User: The target is a DUF3168 domain-containing protein from Micromonosporaceae.

Target sequence: MAQTTARNPVNAVQKAIVTTLRADGALSGMLPGGVHDEPPERITGDYLRLGDHLSTPDNTMTTFGRQITTTLHVWTKSEGNKRGQDIANRVIELLDHKPAALDVDGHKIVIIRCEFDQALRDPNPLWRHHVIRFRINTEQED

Starting nanobody, numbered sequentially along the chain: QVQLQESGGGLVQAGGSLRLSCAASGSIADYNIVGWYRQAPGKQREFVAISINEFGDSAGSVKGRFTISRDNAKNTVYLQMNSLEPEDTAVYYCNVQNPTDGYWGQGTQVTVSA

This is the structural model for those sequences.
């Protein structure tokens, strides 16, 4: 395979994130509204949504790769930040420094790390909002 | 302490565009999160768009239509609003924050007529 073309796996990576998060029983129990790439118009329980992503080439002398940044959004109806933080902590436990958690055909996940997580400040929210950002480096295998 | 003042709102016909500006009284370079929220009459304030460390994201209801940006040299946050719908009618508030501090503006009215 001497003439392989570089590919951008970003959509497959995002799908793998959704698959992994949906498979976790503890997280599913905390998210009655579910995990969504594109949420339905009406959600009645706490939920997690994938946000936008950025994917840029990150090649070596011998490999094709991508650096992917993706943001996850946690929305909760709680009086404080504890529930949102508990959900964010579980997501980080599932993904942070665990490249084997993501299965992307034809690509190795070199590293996945939590770059940032924060409860957003809002003086009077109906829904509280946590954000979690992951940096993901991939290496194309073929 | 930073004071924020929104401008650029007004009356616009459905399908139109507006650009909101949010001028800060001081440097916003130390605030890694900037955002826009809105509140329609009789509703709770809701998320519209956010930028974290220069990477933006928007609410599903406005995805693809609204874009947040910032210009640290001008201490200004922007919201570009395209393909406006009557459901976008609200007071729009800008926000800057970091892990320790957050500030909100006083809001600007956007009214979208059919």
């Amino acid at each position: 395979m001497a003439q392989t073309t570089a590919r951008n796996p970003v959509n497959a990576v995002q799908k793998a994130i959704v698959t992994t998060l949906r498979a976790d029983g503890a997280l599913s129990g905390m998210l009655p509204g579910g995990v969504h790439d594109e949420p339905p118009e009406r959600i009645t329980g706490d939920y997690l949504r994938l946000g936008d992503h950025l994917s840029t080439p990150d090649n070596t002398m011998t490999t094709f790769g991508r650096q992917i940044t993706t943001t996850l959004h946690v929305w909760t109806k709680s009086e404080g930040n504890k529930r949102g933080q508990d959900i964010a902590n579980r997501v980080i436990e599932l993904l942070d420094h665990k490249p084997a958690a993501l299965d992307v055909d034809g690509h190795k996940i070199v590293i996945i790390r939590c770059e940032f997580d924060q409860a957003l400040r809002d003086p009077n929210p109906l829904w509280r909002h946590h954000v979690i950002r992951f940096r993901i480096n991939t290496e194309q295998e073929d | 302490q930073v004071q924020l003042q929104e401008s650029g709102g007004g009356l616009v016909q459905a399908g139109g565009s507006l650009r909101l500006s949010c001028a800060a009284s001081g440097s916003i370079a130390d605030y890694n999160i900037v955002g826009w929220y809105r509140q329609a009459p009789g509703k709770q304030r809701e998320f519209v768009a956010i930028s974290i460390n220069e990477f933006g994201d928007s609410a599903g209801s406005v995805k693809g239509r609204f874009t947040i940006s910032r210009d640290n040299a001008k201490n200004t946050v922007y919201l570009q609003m395209n393909s406006l719908e009557p459901e976008d009618t609200a007071v729009y508030y800008c926000n800057v924050q970091n892990p320790t501090d957050g500030y909100w503006g006083q809001g600007t009215q956007v009214t979208v007529s059919a």

Advisor: Every structure and effect here is a computed prediction, with nothing measured in a lab.

User: What does Q97M+P99E do in the nanobody's CDR3?

Advisor: It is predicted to be deleterious. In the starting design, Gln97 rests against target Leu120 and Arg121, Pro99 meets target Gln118, and both hydrogen-bond to Arg121. The new design cannot be placed reliably on the target, so its contacts offer no explanation.

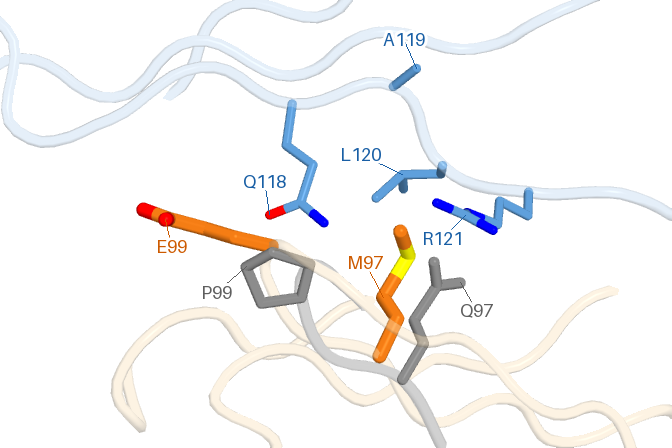
Q97M+P99E near target Gln118 to Arg121, with old side chains gray, new ones orange and target residues blue. In every panel, a dashed line is a polar contact in that particular model; only those that persist from model to model count as bonds in the text.

User: What about N32K+P99R?

Advisor: The predicted effect is positive, and this design becomes the incumbent. Arg99 gives up proline's packing against target Gln118, keeps the backbone hydrogen bond to Arg121 and adds a bond to the backbone of Asp117. In CDR1, position 32 goes from grazing target Gln118 to grazing Phe116. The added bond is a plausible cause, though neither replacement is tested alone.

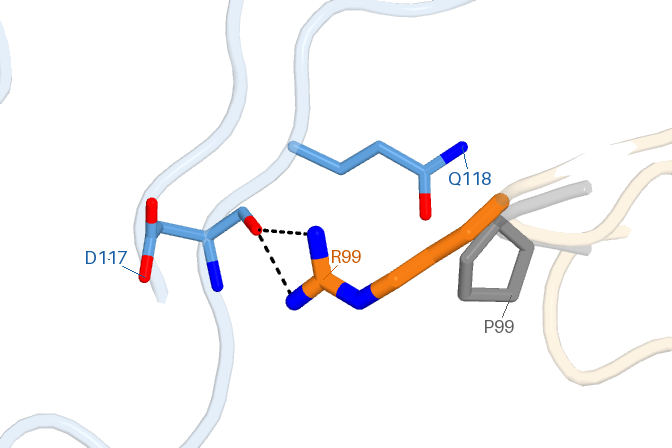
P99R beside target Asp117 and Gln118.

User: And F55P+R99K?

Advisor: That pair is expected to hurt. Phe55 in CDR2 lies across target His53, Leu54, Thr69 and Arg133, with a backbone hydrogen bond to Arg133; proline retains only the Leu54 contact. Lys99 loses the bond to target Asp117. Binder Lys32 gains packing with target Phe116, and binder Gln97 a bond to target Gln118, apparently without compensating.

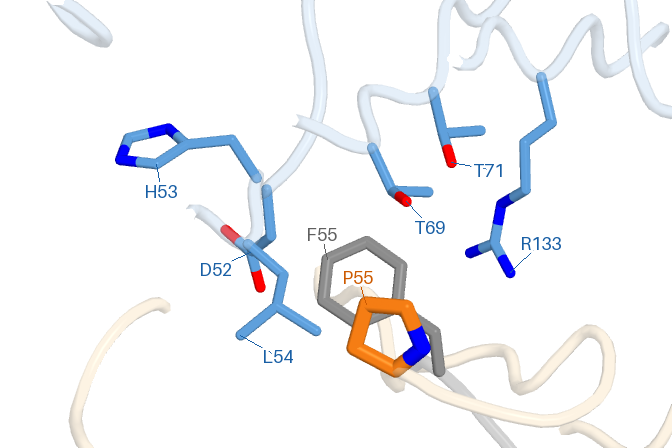
F55P near target His53, Leu54, Thr69 and Arg133.

User: How does K32E+S58Y fare?

Advisor: It is predicted to be neutral, so the incumbent stays. Glu32 sits more fully against target Phe116, and the backbone hydrogen bond from position 58 moves from target Arg49 to Asp52. Binder Tyr37 picks up target Leu120 and His129, while binder Ile33 loses Leu120 and binder Arg99 its bond to target Asp117. These changes may cancel.

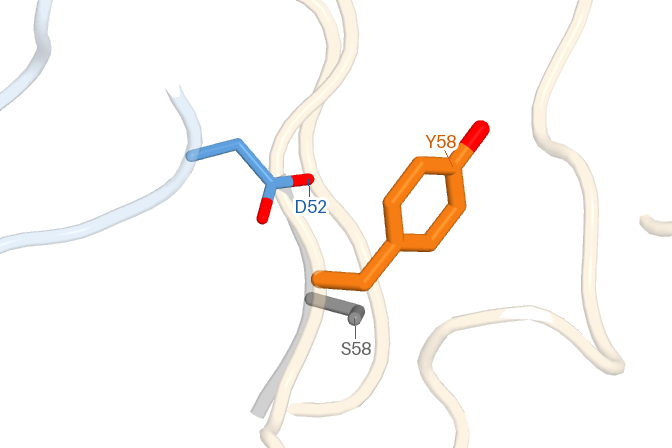
S58Y beside target Asp52.

User: What happens with F55Q+S58A?

Advisor: Little change is expected, and neither replacement is kept. Gln55 loses target His53 but preserves phenylalanine's other contacts, including the backbone bond to Arg133. Ala58 bonds to target Arg49 through its backbone, as serine does. An aromatic ring seems dispensable at position 55.

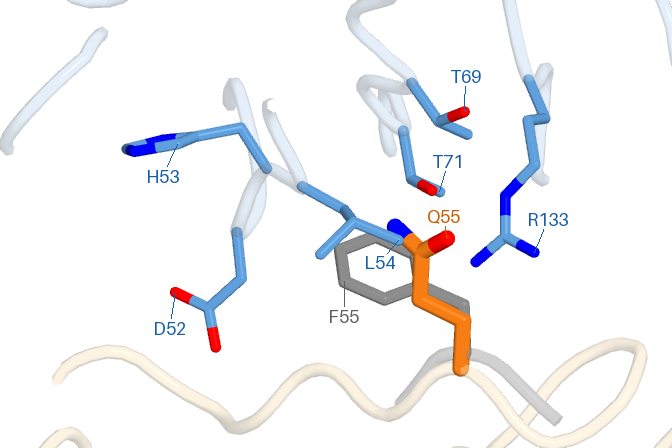
F55Q among target His53, Leu54, Thr69 and Arg133.

User: What about I33V+F55Q?

Advisor: This design is predicted to be beneficial and takes over as the incumbent. The smaller Val33 in CDR1 holds target Phe116 and Leu120 but releases Gln118, which now hydrogen-bonds to binder Gln97. Gln55 again sheds only target His53. Binder Asp57 gains target Thr71, while binder Lys63 loses its salt bridge to target Asp52. Valine may make useful room, but its contribution is not isolated.

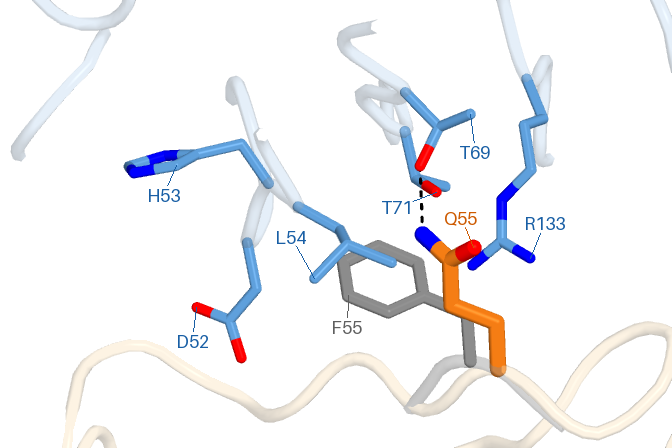
F55Q with target Leu54, Thr69, Thr71 and Arg133.

User: And V33T+Q55M?

Advisor: The predicted effect is negative. Threonine resembles valine in shape but is more polar, and it keeps target Leu120 while losing Phe116. Met55 spreads onto target Asp52 and His53 yet lacks the backbone bond to Arg133. Either loss could matter, as could binder Phe47 parting from target His73 and His129.

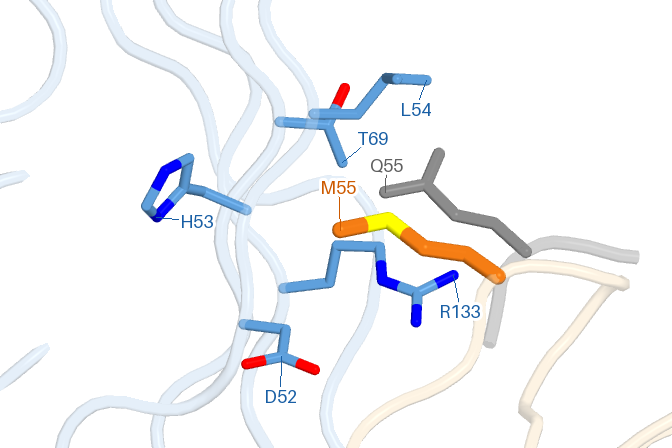
Q55M near target Asp52, His53, Leu54 and Arg133.

User: What does D57N+S58T do?

Advisor: It is predicted to be strongly deleterious. Asp57 in CDR2 nestles against target Gly51, Asp52, Thr71 and His73, hydrogen-bonding to His73 and the Asp52 backbone. Asn57 keeps the latter bond but loses the packing and trades His73 for a bond to Thr71. Thr58 retains target Asp52 and loses Arg49. Removing a negative charge beside Asp52 looks attractive, but the lost contacts may count for more.

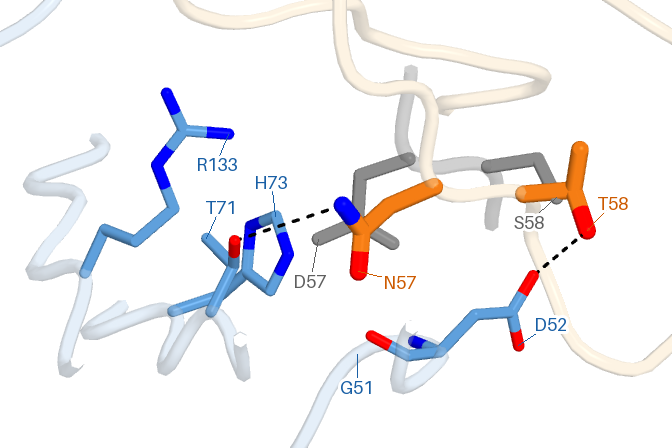
D57N+S58T near target Gly51, Asp52, Thr71 and His73.

User: How about S58L+A59E?

Advisor: The prediction is neutral, leaving the incumbent in place. Leu58 keeps a backbone bond to target Asp52 but drops serine's other bonds to Asp52 and Arg49. Position 59 only brushes target Arg49 before and after, and binder Lys63 regains its salt bridge. Serine's hydroxyl appears nonessential.

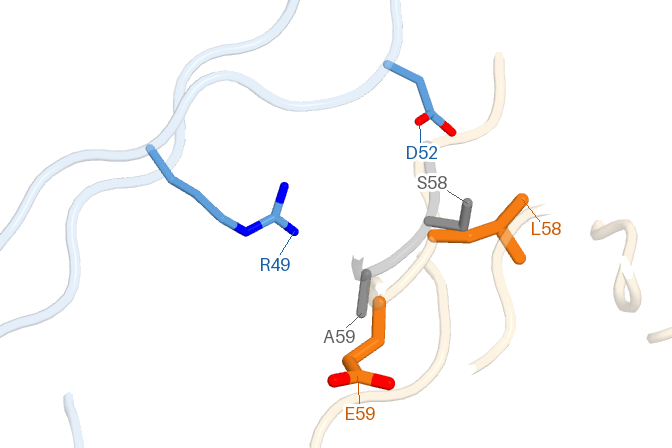
S58L+A59E beside target Arg49 and Asp52.

User: What comes of N53L+D57E?

Advisor: It is expected to help, and both replacements enter the incumbent. Asn53 has no lasting contact, whereas Leu53 lies against target Glu115 and Phe116, plausibly burying more nonpolar surface. Glu57 loses target Thr71 but preserves the bonds to His73 and the Asp52 backbone. Binder Lys63 recovers its salt bridge as binder Ser58 loses hydrogen bonds. The two replacements' contributions cannot be separated.

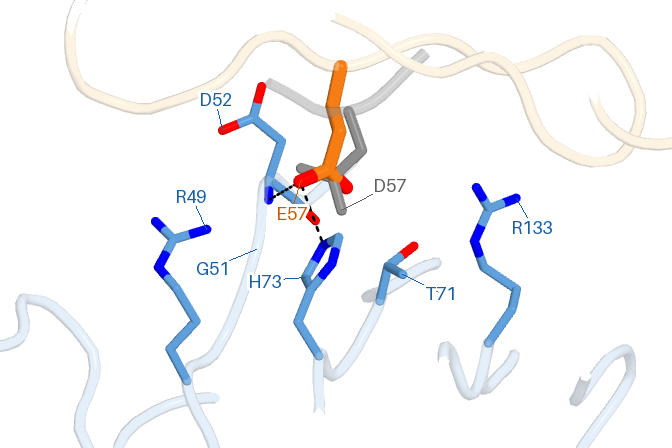
D57E among target Gly51, Asp52, Thr71 and His73.

User: And E57L+N98K?

Advisor: The predicted effect is strongly negative. Leucine cannot make glutamate's side-chain hydrogen bonds and only skims target Asp52. Lys98 loses asparagine's backbone bonds to target Gln118 and Arg121. The nanobody also shifts on the target, perhaps because CDR2 and CDR3 lose anchors together.

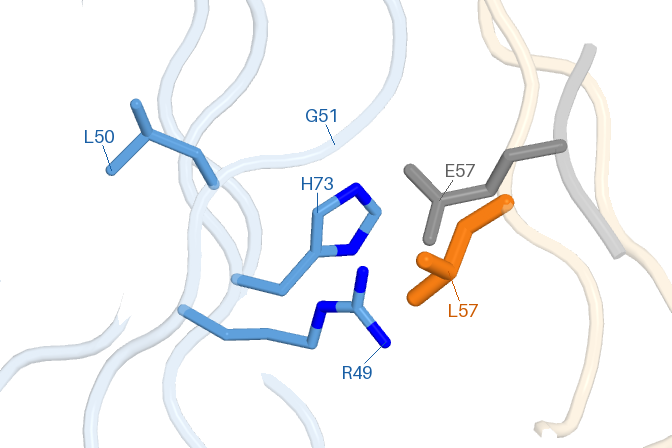
E57L near target Arg49, Gly51 and His73, with the old binder superimposed on the new pose.

User: What about E57L+R99P?

Advisor: This is expected to hurt badly. Leu57 touches target Asp52 and His53 without glutamate's hydrogen bonds, and Pro99 keeps the backbone bond to target Arg121 but loses Asp117. Both Leu57 designs suffer greatly, suggesting that this site needs a hydrogen-bond acceptor, although each also alters CDR3.

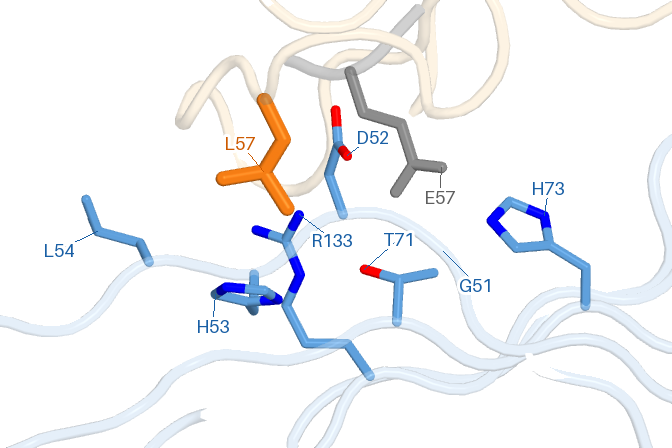
E57L near target Asp52, His53 and His73.

User: How does L53I+R99S compare?

Advisor: It is predicted to be deleterious. Ile53, branched nearer its backbone, keeps target Phe116 but loses Glu115. Ser99 maintains the backbone bond to target Arg121 and is presumably too short to reach Asp117.

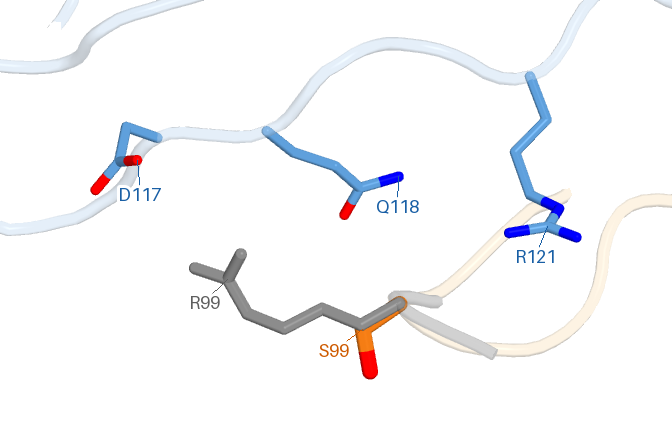
R99S beside target Asp117, Gln118 and Arg121.

User: What does I52L+L53Q do?

Advisor: A large negative effect is predicted. Leu52 in CDR2 retains target Val131 and Arg133 but leaves Phe116 for Thr71. The polar Gln53 keeps target Phe116 and loses Glu115. CDR3 also loses hydrogen bonds to target Gln118 and Arg121, so the disturbance may spread across the interface.

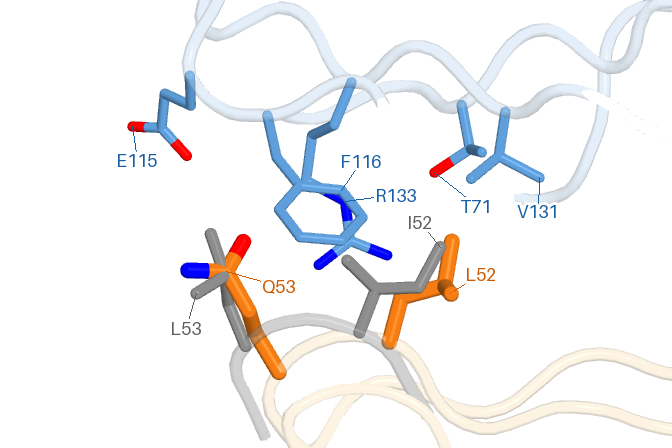
I52L+L53Q among target Thr71, Glu115, Phe116, Val131 and Arg133.

User: And K32E+I52L?

Advisor: This design is predicted to be highly deleterious. Glu32 contacts target Phe116 as lysine does, while Leu52 again loses that ring. Binder Trp104 also loses target Asp122. Since K32E appears in an earlier neutral design, suspicion falls on the altered branching at position 52, though I52L is never tested alone.

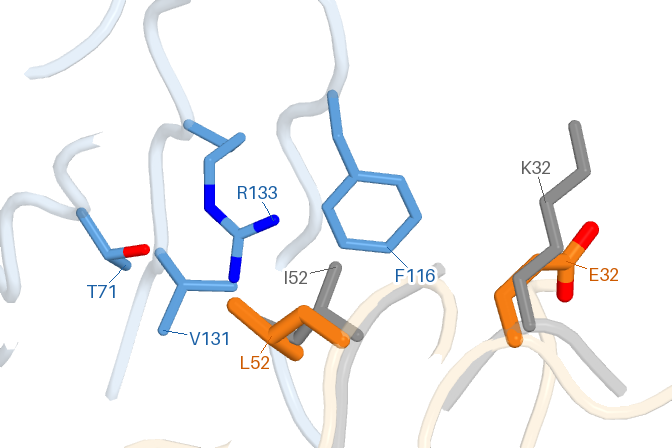
K32E+I52L near target Phe116, Val131 and Arg133.

User: What happens with L53F+T100V?

Advisor: The pair is expected to hurt. Phe53 meets target Phe116 but misses Glu115, while Val100 turns a glancing contact with target Arg121 into a backbone hydrogen bond. The rigid ring may fit less well than leucine, though valine could carry its own cost.

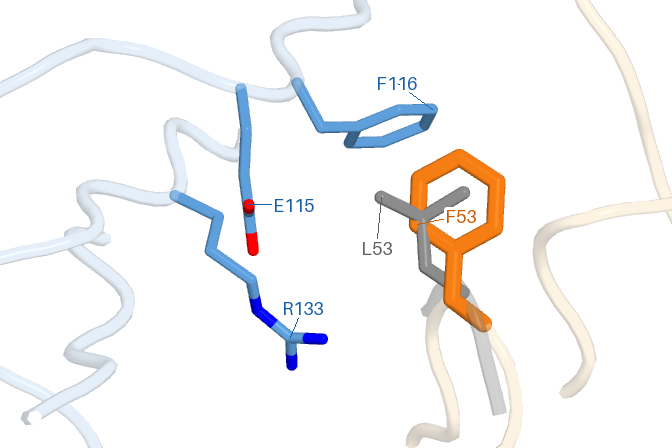
L53F beside target Glu115, Phe116 and Arg133.

User: How about E57N+D101W?

Advisor: Its predicted effect is negative. Asn57 keeps the bonds to target His73 and the Asp52 backbone and adds one to Thr71, so local bonding does not explain the result. Asp101 hardly reaches target Arg121, and tryptophan finds no stable partner. Losses elsewhere, including binder Gln55's backbone bond to target Arg133, may contribute.

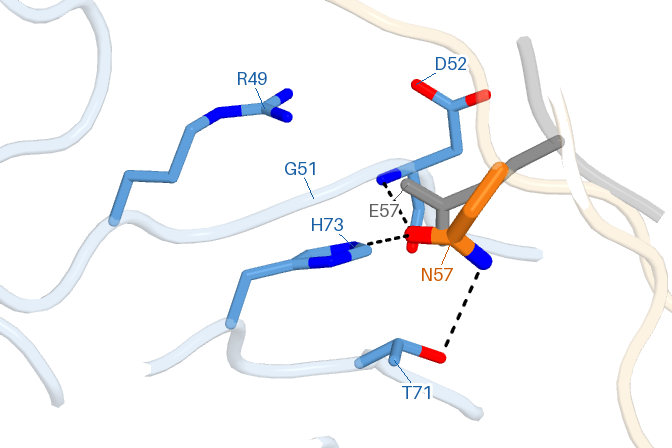
E57N among target Asp52, Thr71 and His73.

User: And S58Y+R99K?

Advisor: It is predicted to be deleterious. Tyr58 gains a backbone bond to target Asp52, which serine now only grazes. Lys99 leans on target Gln118 but loses arginine's bonds to Asp117 and Arg121. Both lysine designs fall behind, suggesting that positive charge alone cannot replace arginine's hydrogen-bonding guanidinium group.

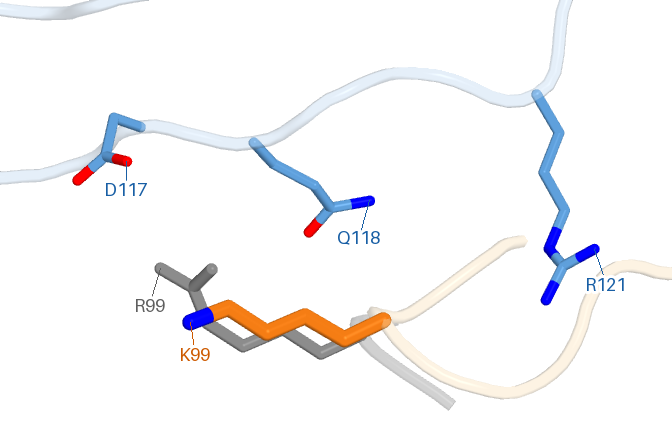
R99K near target Asp117, Gln118 and Arg121.

User: Which design is best overall, and what does this target want?

Advisor: The incumbent, carrying N32K+I33V+N53L+F55Q+D57E+P99R, is predicted to be far better than the start, with moderate confidence in its modelled interface.

Its sequence: QVQLQESGGGLVQAGGSLRLSCAASGSIADYKVVGWYRQAPGKQREFVAISILEQGESAGSVKGRFTISRDNAKNTVYLQMNSLEPEDTAVYYCNVQNRTDGYWGQGTQVTVSA

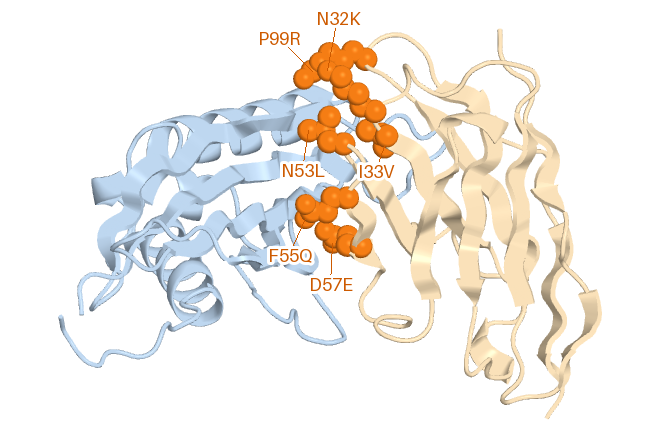
The final complex, with the target pale blue, the binder pale orange and side chains that differ from the start as orange spheres.

The predictions favor closely fitted aliphatic side chains around target Phe116: binder Val33, which also meets target Leu120; Ile52, which reaches target Val131 and Arg133; and Leu53, which extends to target Glu115. They favor an acidic residue at binder position 57, bonding to target His73 and the Asp52 backbone despite the nearby like charge, and arginine at binder position 99, reaching the target's Asp117 backbone. At binder position 55, glutamine or phenylalanine preserves the backbone bond to target Arg133.

Binder Gln97 and Asn98 hold target Gln118 and Arg121, while framework Phe47 and Trp104 cover target Trp75 and Pro123, respectively. Binder positions 58 and 59 appear more tolerant.

Because replacements come in pairs, individual preferences remain inferences. The predictions favor avoiding leucine at binder position 52, leucine or asparagine at 57, proline or methionine at 55, threonine at 33, and departures from Leu53 or Arg99, even seemingly conservative ones.